Biochemist: The target is the 1,4-alpha-glucan branching enzyme GlgB from Gammaproteobacteria, possibly just one domain of it.
Target sequence: MRLFPAHFADPFSVLGMHQTDAGLEVRALLPDATDVWVIEPKTGRKVGKLECLDSRGFFSGVLPRRKNPFRYQLAVTWHGQQNLIDDPYRFGPLLQDLDVWLLSEGTHLRPYETLGAHADTMDGVTGTRFSVWAPNARRVSVVGQFNYWDGRRHPMRLRKESGIWELFVPGAHNGQPV
Starting binder: MFKFKIDKDGEFAEVELDEDDNAFAFLAEDEDGGYYFALFYYNPKDDDSRYYLVYVDKDGDVYEYELR

Here is the predicted structure of the unmutated complex.
């Protein structure tokens, strides 16, 4: 599967949790990670291991005893240290269709309240909702202290033909009053 | 100052950041092989936001715009 050259406008079509003929599958792009497990948050139980498929840090695994999508976390090992994170690619869509339409036509009265970085809570998880208008971009990533300015870690989704890219990043606290 | 390395012939886009956590950027590749990013910086002292656009075209020429 070619992950990024042809389909970078919608990383959600590849990353996150997906129903497949082989079962429920989770896919993640985690550069420099060595081990990745899917974790059920209520129990802390390891539901399945993701296998690293290439040097980009693309991980994938089928969860054979799970048939329906569920809320999950990822236990990710970087440099020998395991961290529990929420998967950004299980959250969305972020912007309402009306806001996307108004922004794409240039008639939005308060574009700064929609675009940029806004603290938010989604599905009980705190983080930051990012969006930007970049109509000529082939791919967009958000970077900041939360990912050590690494442009590989947070590819964003293009909302159809709008030129607007979005992503919710769990645990990100950048650029907002505290 | 914090410098972003754009992995294209070793070119750098230089963006000045204060030493705090109040900044982030959108890093984008355009359809012509150029790169740009929008840097957003919030100054809590002045309750002010500043926006910069930095574009590096396919030939490595840099264009900088202060937005807002």
């Amino acid at each position: 599967m070619r992950l990024f050259p042809a389909h970078f406008a919608d990383p959600f079509s590849v990353l996150g949790m997906h129903q497949t003929d082989a079962g429920l599958e989770v896919r993640a792009l985690l550069p420099d990670a060595t081990d990745v497990w899917v974790i059920e948050p209520k129990t802390g139980r390891k539901v399945g291991k993701l296998e690293c498929l290439d040097s980009r840090g693309f991980f994938s695994g089928v969860l054979p005893r799970r048939k329906n999508p569920f809320r999950y976390q990822l236990a990710v090992t970087w440099h020998g240290q395991q961290n529990l994170i929420d998967d950004p690619y299980r959250f969305g869509p972020l912007l309402q269709d009306l806001d996307v339409w108004l922004l794409s036509e240039g008639t939005h009265l308060r574009p700064y309240e929609t675009l940029g970085a806004h603290a938010d809570t989604m599905d009980g998880v705190t983080g930051t909702r990012f969006s930007v208008w970049a109509p000529n971009a082939r791919r967009v990533s958000v970077v900041g202290q939360f990912n050590y300015w690494d442009g590989r870690r947070h590819p964003m989704r293009l909302r159809k033909e709008s030129g607007i890219w979005e992503l919710f990043v769990p645990g990100a606290h950048n650029g907002q009053p505290v | 100052m914090f410098k972003f390395k754009i992995d294209k012939d070793g070119e750098f886009a230089e963006v000045e950041l204060d030493e705090d956590d109040n900044a982030f950027a959108f890093l984008a590749e355009d359809e012509d092989g150029g790169y740009y990013f929008a840097l957003f910086y919030y100054n809590p002292k002045d309750d002010d936001s500043r926006y910069y656009l930095v574009y590096v075209d396919k030939d490595g020429d840099v264009y900088e715009y202060e937005l807002r």
Everything said here about structure or binding comes out of a computer model; none of it has been measured. The first mutation is A28→I, in the binder's third strand. Summarise its binding consequence for the target.

Structural biologist: Enhanced binding is predicted, by a large margin. The starting design gives no pose clear enough to read, so what A28 does there is unknown. With I28 a clear pose appears, and the new side chain sits against the target's A134, A137 and V140. A plausible reason is that isoleucine offers this nonpolar patch far more greasy surface than alanine's single methyl. A28→I is carried forward.

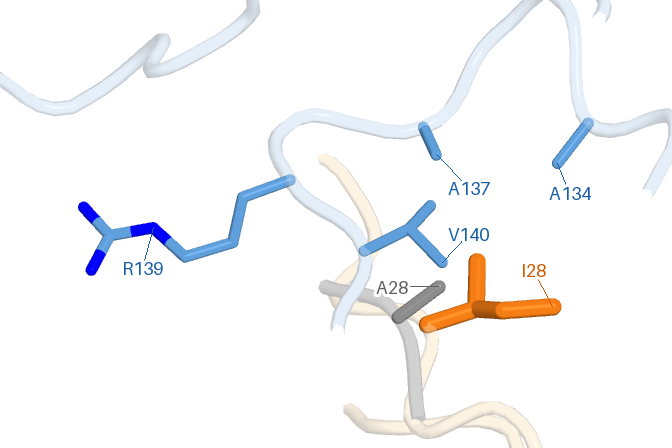
Close-up of A28→I beside the target's A134, A137, R139 and V140, with the old side chain gray, the new one orange and the target's residues blue. Throughout, dashed lines are the polar contacts of just the one model drawn; only those that persist from model to model count as bonds in the text.

Biochemist: Next, three mutations go onto that running best together: F2→Y and E31→V in loops, and F24→L in strand 3. Keep or toss, binding-wise?

Structural biologist: Toss; binding is predicted to worsen. Y2 still lies on the target's W149, as F2 does. At 24, phenylalanine rests on G116, A117 and F130, whereas leucine keeps F130 and picks up F146 and N174. V31 makes only a marginal contact, much like E31, and the binder's L39 loses its hold on W149. Losing an aromatic ring at 24 may contribute, but this design can't separate the three.

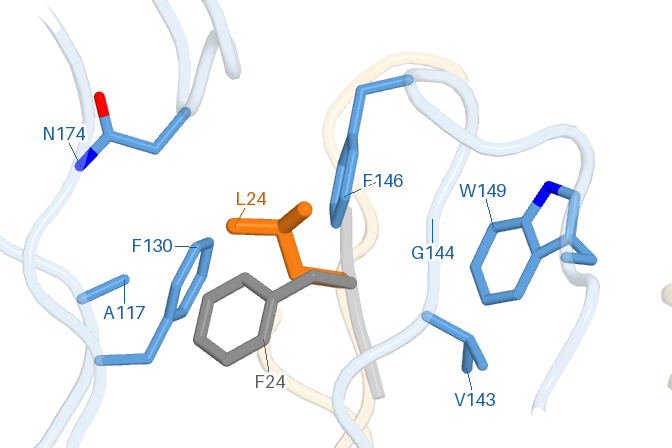
Close-up of F24→L with the target's A117, F130, V143, G144, F146, W149 and N174.

Biochemist: The running best still has only A28→I. Now F26→W, in the middle of strand 3. Is it a gain-of-affinity substitution?

Structural biologist: No, it is predicted to reduce affinity. F26 nestles among the target's F130, S131, V132, V140, V142 and M156. W26 keeps S131, V132, V140 and M156 and reaches G116, but gives up F130 and V142. Tryptophan is aromatic too, so its extra bulk is the likelier problem.

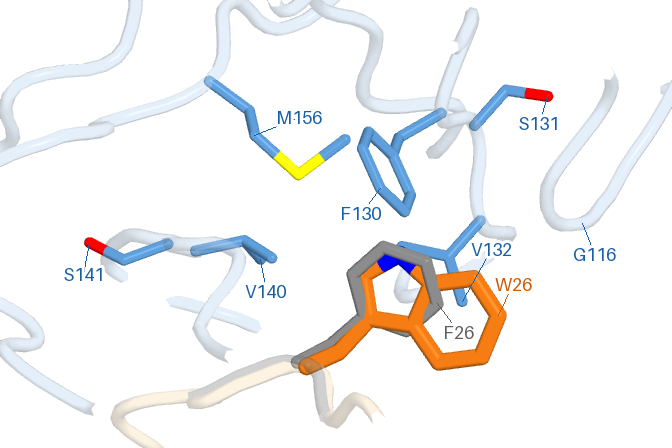
Close-up of F26→W with the target's G116, F130, S131, V132, V140, S141 and M156.

Biochemist: Same position, same running best, but F26→L. If it went into the binder, would the complex be more or less stable?

Structural biologist: Much less stable, by prediction. The model no longer finds a pose it trusts, so L26 has no contacts to read. Leucine is greasy but smaller and without a ring, which suggests that being nonpolar isn't enough in this pocket.

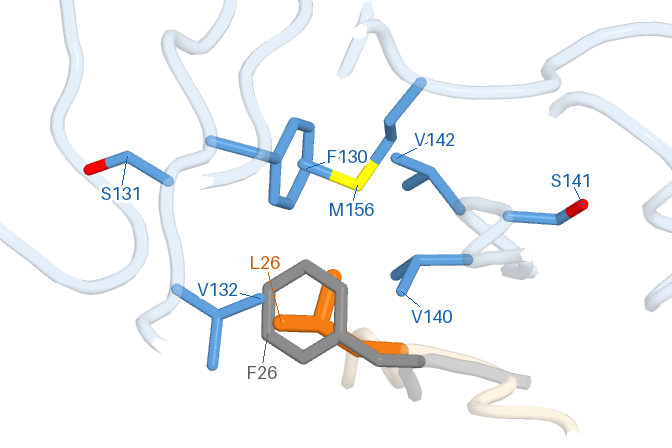
Close-up of F26→L with the target's F130, S131, V132, V140, S141, V142 and M156.

Biochemist: And F26→R, again replacing the phenylalanine? Summarise the consequence.

Structural biologist: Sharply reduced binding is predicted, and again no reliable pose comes back. The likely reason is charge: arginine would have to bury it where F26 meets mostly nonpolar target residues such as V132, V140 and M156.

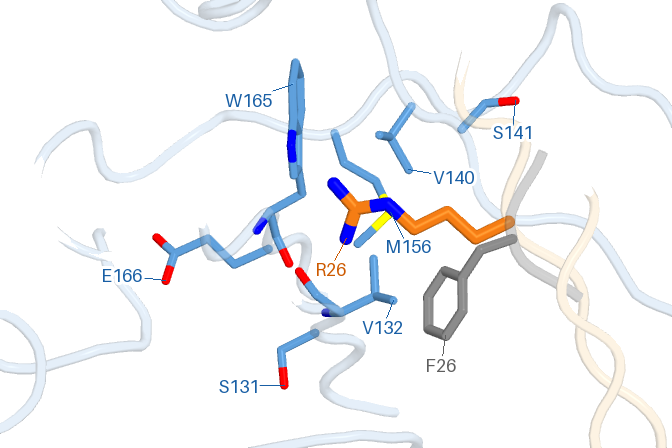
Close-up of F26→R, laid onto the earlier design's pose, with the target's S131, V132, V140, S141, M156, W165 and E166.

Biochemist: So F26 stays. The next mutation is D7→S, in a loop near the start of the binder. Keep or toss?

Structural biologist: Keep; binding is predicted to improve. Neither D7 nor S7 holds a steady contact with the target, but the whole pose shifts. Through their backbones, the binder's E11 now hydrogen-bonds to G151 and A13 to W149, while V15 settles on W149 and F2 lets go of it. Why a serine at 7 would bring this about, the contacts don't say. The running best now has A28→I and D7→S.

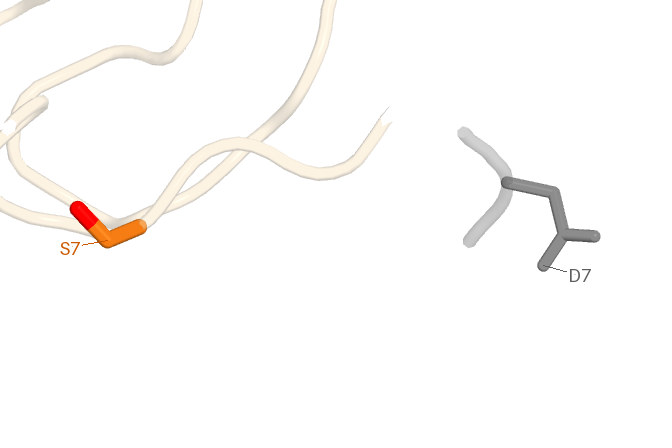
Close-up of D7→S, with the old binder laid onto the new pose and no target residue close enough to be drawn.

Biochemist: On that design, E11→D in a loop and A25→I in strand 3 are made together. Is the pair a gain of affinity?

Structural biologist: No, affinity is predicted to drop severely, and the pose is lost. Beforehand, E11 makes its backbone hydrogen bond to G151 and lies against R152, and A25 makes a backbone hydrogen bond to V143. Isoleucine's bulk at 25 may be poorly tolerated, but the two changes arrive together and either could be at fault.

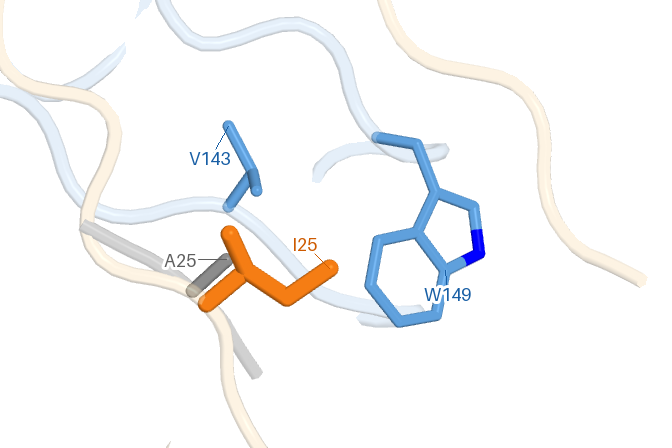
Close-up of A25→I with the target's V143 and W149.

Biochemist: L27→Q, in strand 3, is tried on the same running best. Would the complex be more or less stable?

Structural biologist: Less stable, the model predicts. The backbone hydrogen bond from residue 27 to the target's S141 survives, but the side chain's contact with V143 goes. Glutamine's polar end is probably a poor match for a valine.

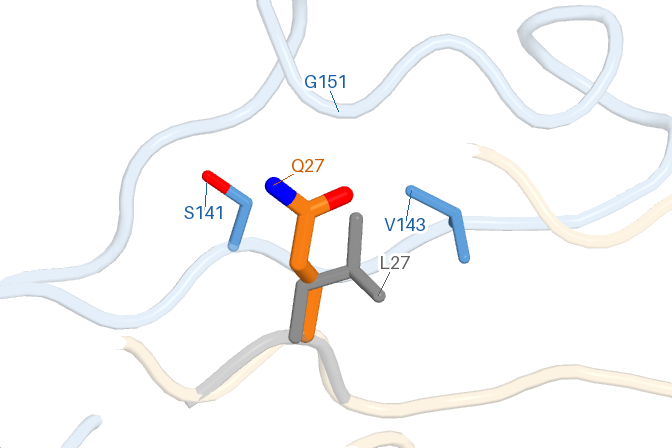
Close-up of L27→Q with the target's S141, V143 and G151.

Biochemist: F24→L comes back, this time alone. Summarise its binding consequence.

Structural biologist: Much weaker binding is predicted, with no dependable pose. F24 covers the target's G116, A117 and F130, and leucine has no aromatic ring to do the same. On this running best, then, the single change is enough to do the damage.

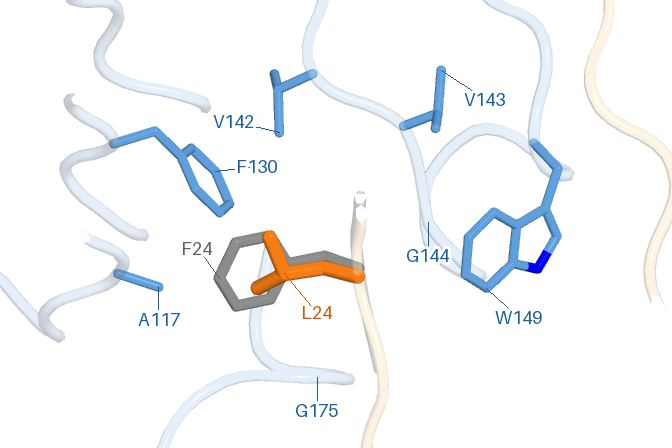
Close-up of F24→L with the target's A117, F130, V142, V143, G144, W149 and G175.

Biochemist: S49→F moves over to strand 5, still on the design with A28→I and D7→S. Keep or toss?

Structural biologist: Either; predicted binding is about the same, so the running best stands. S49 only grazes the target's V178, while F49 lies on Q176. Against that, E11 and A13 lose their backbone hydrogen bonds to G151 and W149, and V15 leaves W149. The new aromatic contact may simply offset those losses.

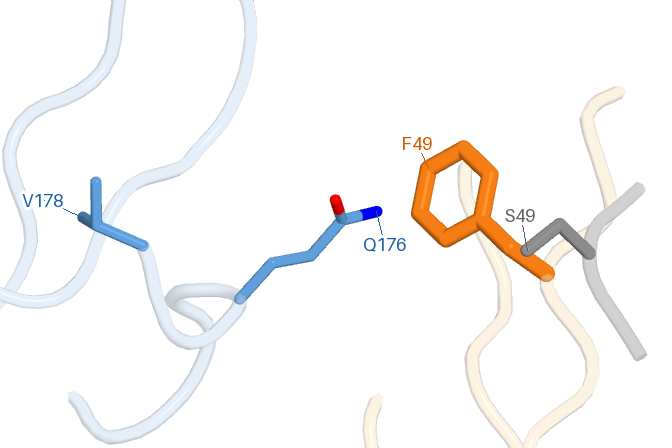
Close-up of S49→F with the target's Q176 and V178.

Biochemist: Now I6→V in strand 1 and E16→M in strand 2, together. A gain-of-affinity combination?

Structural biologist: Yes, affinity is predicted to improve. Yet neither position has a steady contact with the target before or after, so the interface doesn't explain the gain, and credit can't be divided between them. Both join the running best.

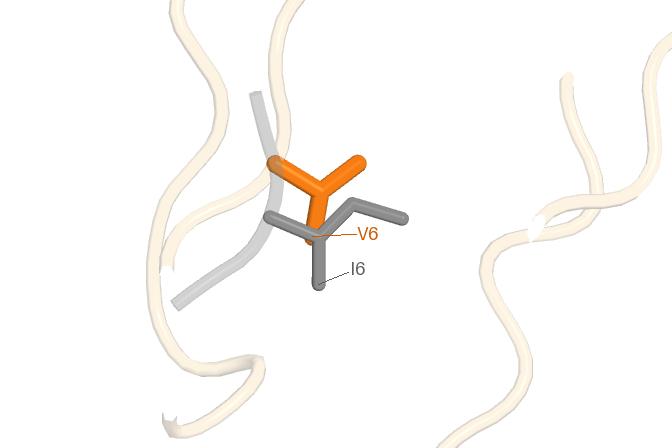
Close-up of I6→V, with no target residue close enough to be drawn.

Biochemist: L17→P, in the loop after strand 2, goes onto that four-mutation design. More or less stable?

Structural biologist: Far less stable, by prediction. L17 has no steady contact, and P17 actually gains one with the target's W149. But E11 loses its backbone bond to G151 and its contact with R152, and A13 loses its backbone bond to W149. Proline's rigid ring probably disturbs the local backbone, costing more than one new contact returns.

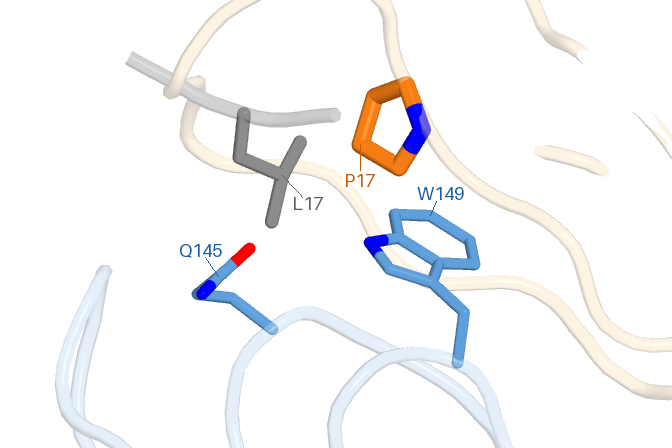
Close-up of L17→P, with the old binder laid onto the new pose and the target's Q145 and W149 drawn.

Biochemist: Three at once: N22→E and A25→G in strand 3, and N43→D in strand 4. Summarise the result.

Structural biologist: Enhanced binding is predicted. N22 only brushes N174 and Q176, while E22 lies against the target's P177. G25 keeps the backbone hydrogen bond to V143 that A25 makes, as a backbone contact can without a side chain. Residue 43 touches nothing steadily in either form, and E11 gives up R152. Which change matters most is unresolved, but all three are carried forward.

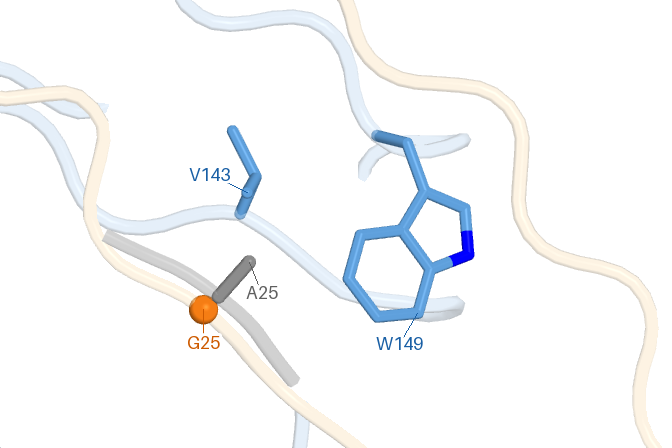
Close-up of A25→G with the target's V143 and W149.

Biochemist: On this new running best come V15→L in strand 2, D20→I in a loop and V54→I in strand 5. Keep or toss?

Structural biologist: Toss; binding is predicted to worsen badly. V15 rests on the target's W149 and L15 doesn't. The backbone bonds from E11 to G151 and from A13 to W149 vanish too, and F12 leaves D150. Positions 20 and 54 have no steady contact either way. The loss centres on the W149 side, though no single mutation can be blamed.

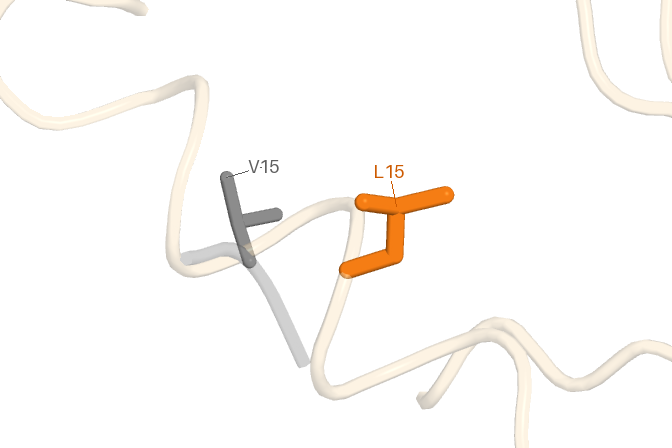
Close-up of V15→L, with the old binder laid onto the new pose and no target residue close enough to be drawn.

Biochemist: A38→L in strand 4 and Y52→K in strand 5 are paired next. Is this a gain of affinity?

Structural biologist: No, it is predicted to reduce affinity. L38 gains only a glancing touch on the target's V132, and residue 52 contacts nothing steadily as tyrosine or lysine. Meanwhile F12 comes off R152 and A13 no longer lies on W149. The contacts show what is lost, not which mutation causes it.

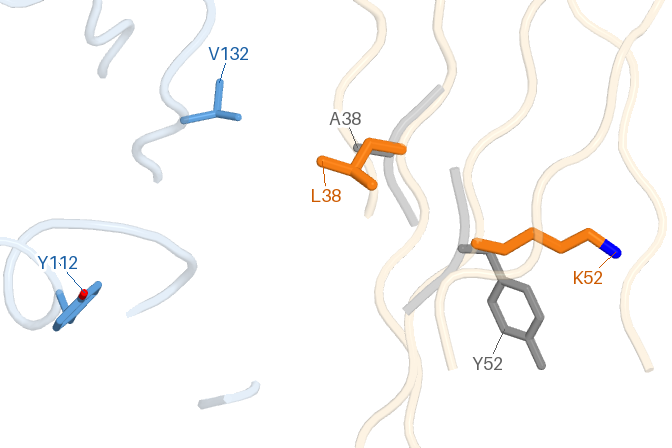
Close-up of A38→L and Y52→K with the target's Y112 and V132.

Biochemist: Y52→K appears again, now with V62→I in strand 6, on the same running best. More or less stable?

Structural biologist: Less stable, by prediction. Neither position touches the target steadily before or after. E11 regains R152, but E29 loses its packing on R138. Y52→K is now in two weakened designs, which casts some suspicion on it, but it is never tested alone.

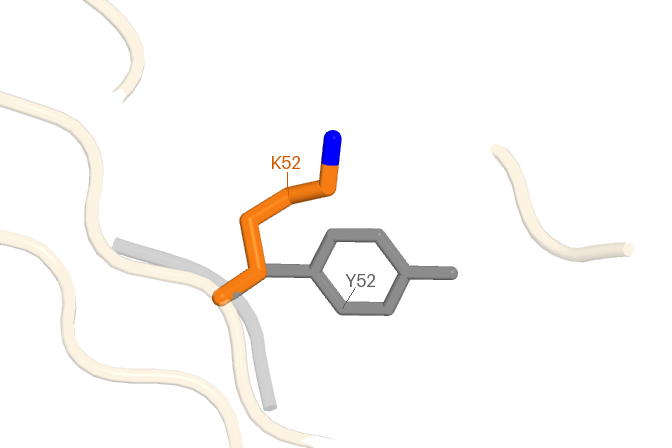
Close-up of Y52→K, with no target residue close enough to be drawn.

Biochemist: That was the last one. Which design stands, and what does this target want from a binder?

Structural biologist: The best is the design carrying I6→V, D7→S, E16→M, N22→E, A25→G, A28→I and N43→D, predicted to bind far better than the start.
Final binder: MFKFKVSKDGEFAEVMLDEDDEAFGFLIEDEDGGYYFALFYYDPKDDDSRYYLVYVDKDGDVYEYELR

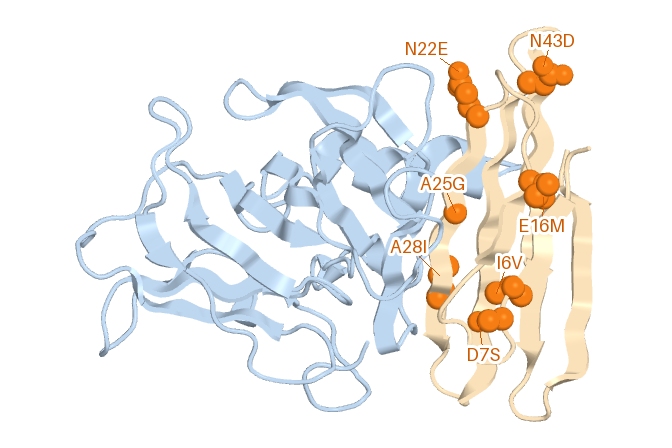
The whole final complex, target pale blue and binder pale orange, with the side chains that differ from the start as orange spheres.

Structural biologist: Strand 3 carries most of the interface. At 26 the predictions favor phenylalanine: tryptophan is worse, and leucine and arginine are far worse. Position 24 also favors phenylalanine over leucine, against A117 and F130. Position 27 wants a greasy side chain for V143, and 28 prefers isoleucine to alanine, next to V140. E29 is never varied, but its negative charge pairs with the target's R2, R138 and R139, so keeping it looks sensible.

Biochemist: And outside that strand?

Structural biologist: W149 is the other anchor. V15, F37 and L39 lie on it, and the backbones of E11 and A13 bond to G151 and W149. Designs that lose those two bonds never beat the running best, so the predictions favor leaving that stretch undisturbed and keeping proline out of 17. At 25, glycine sits in an improved design and isoleucine in a failed one, which hints at a need for something small, though both came with other mutations. Finally, changes at 6, 7 and 16 accompany gains without touching the target, so positions away from the interface deserve testing too.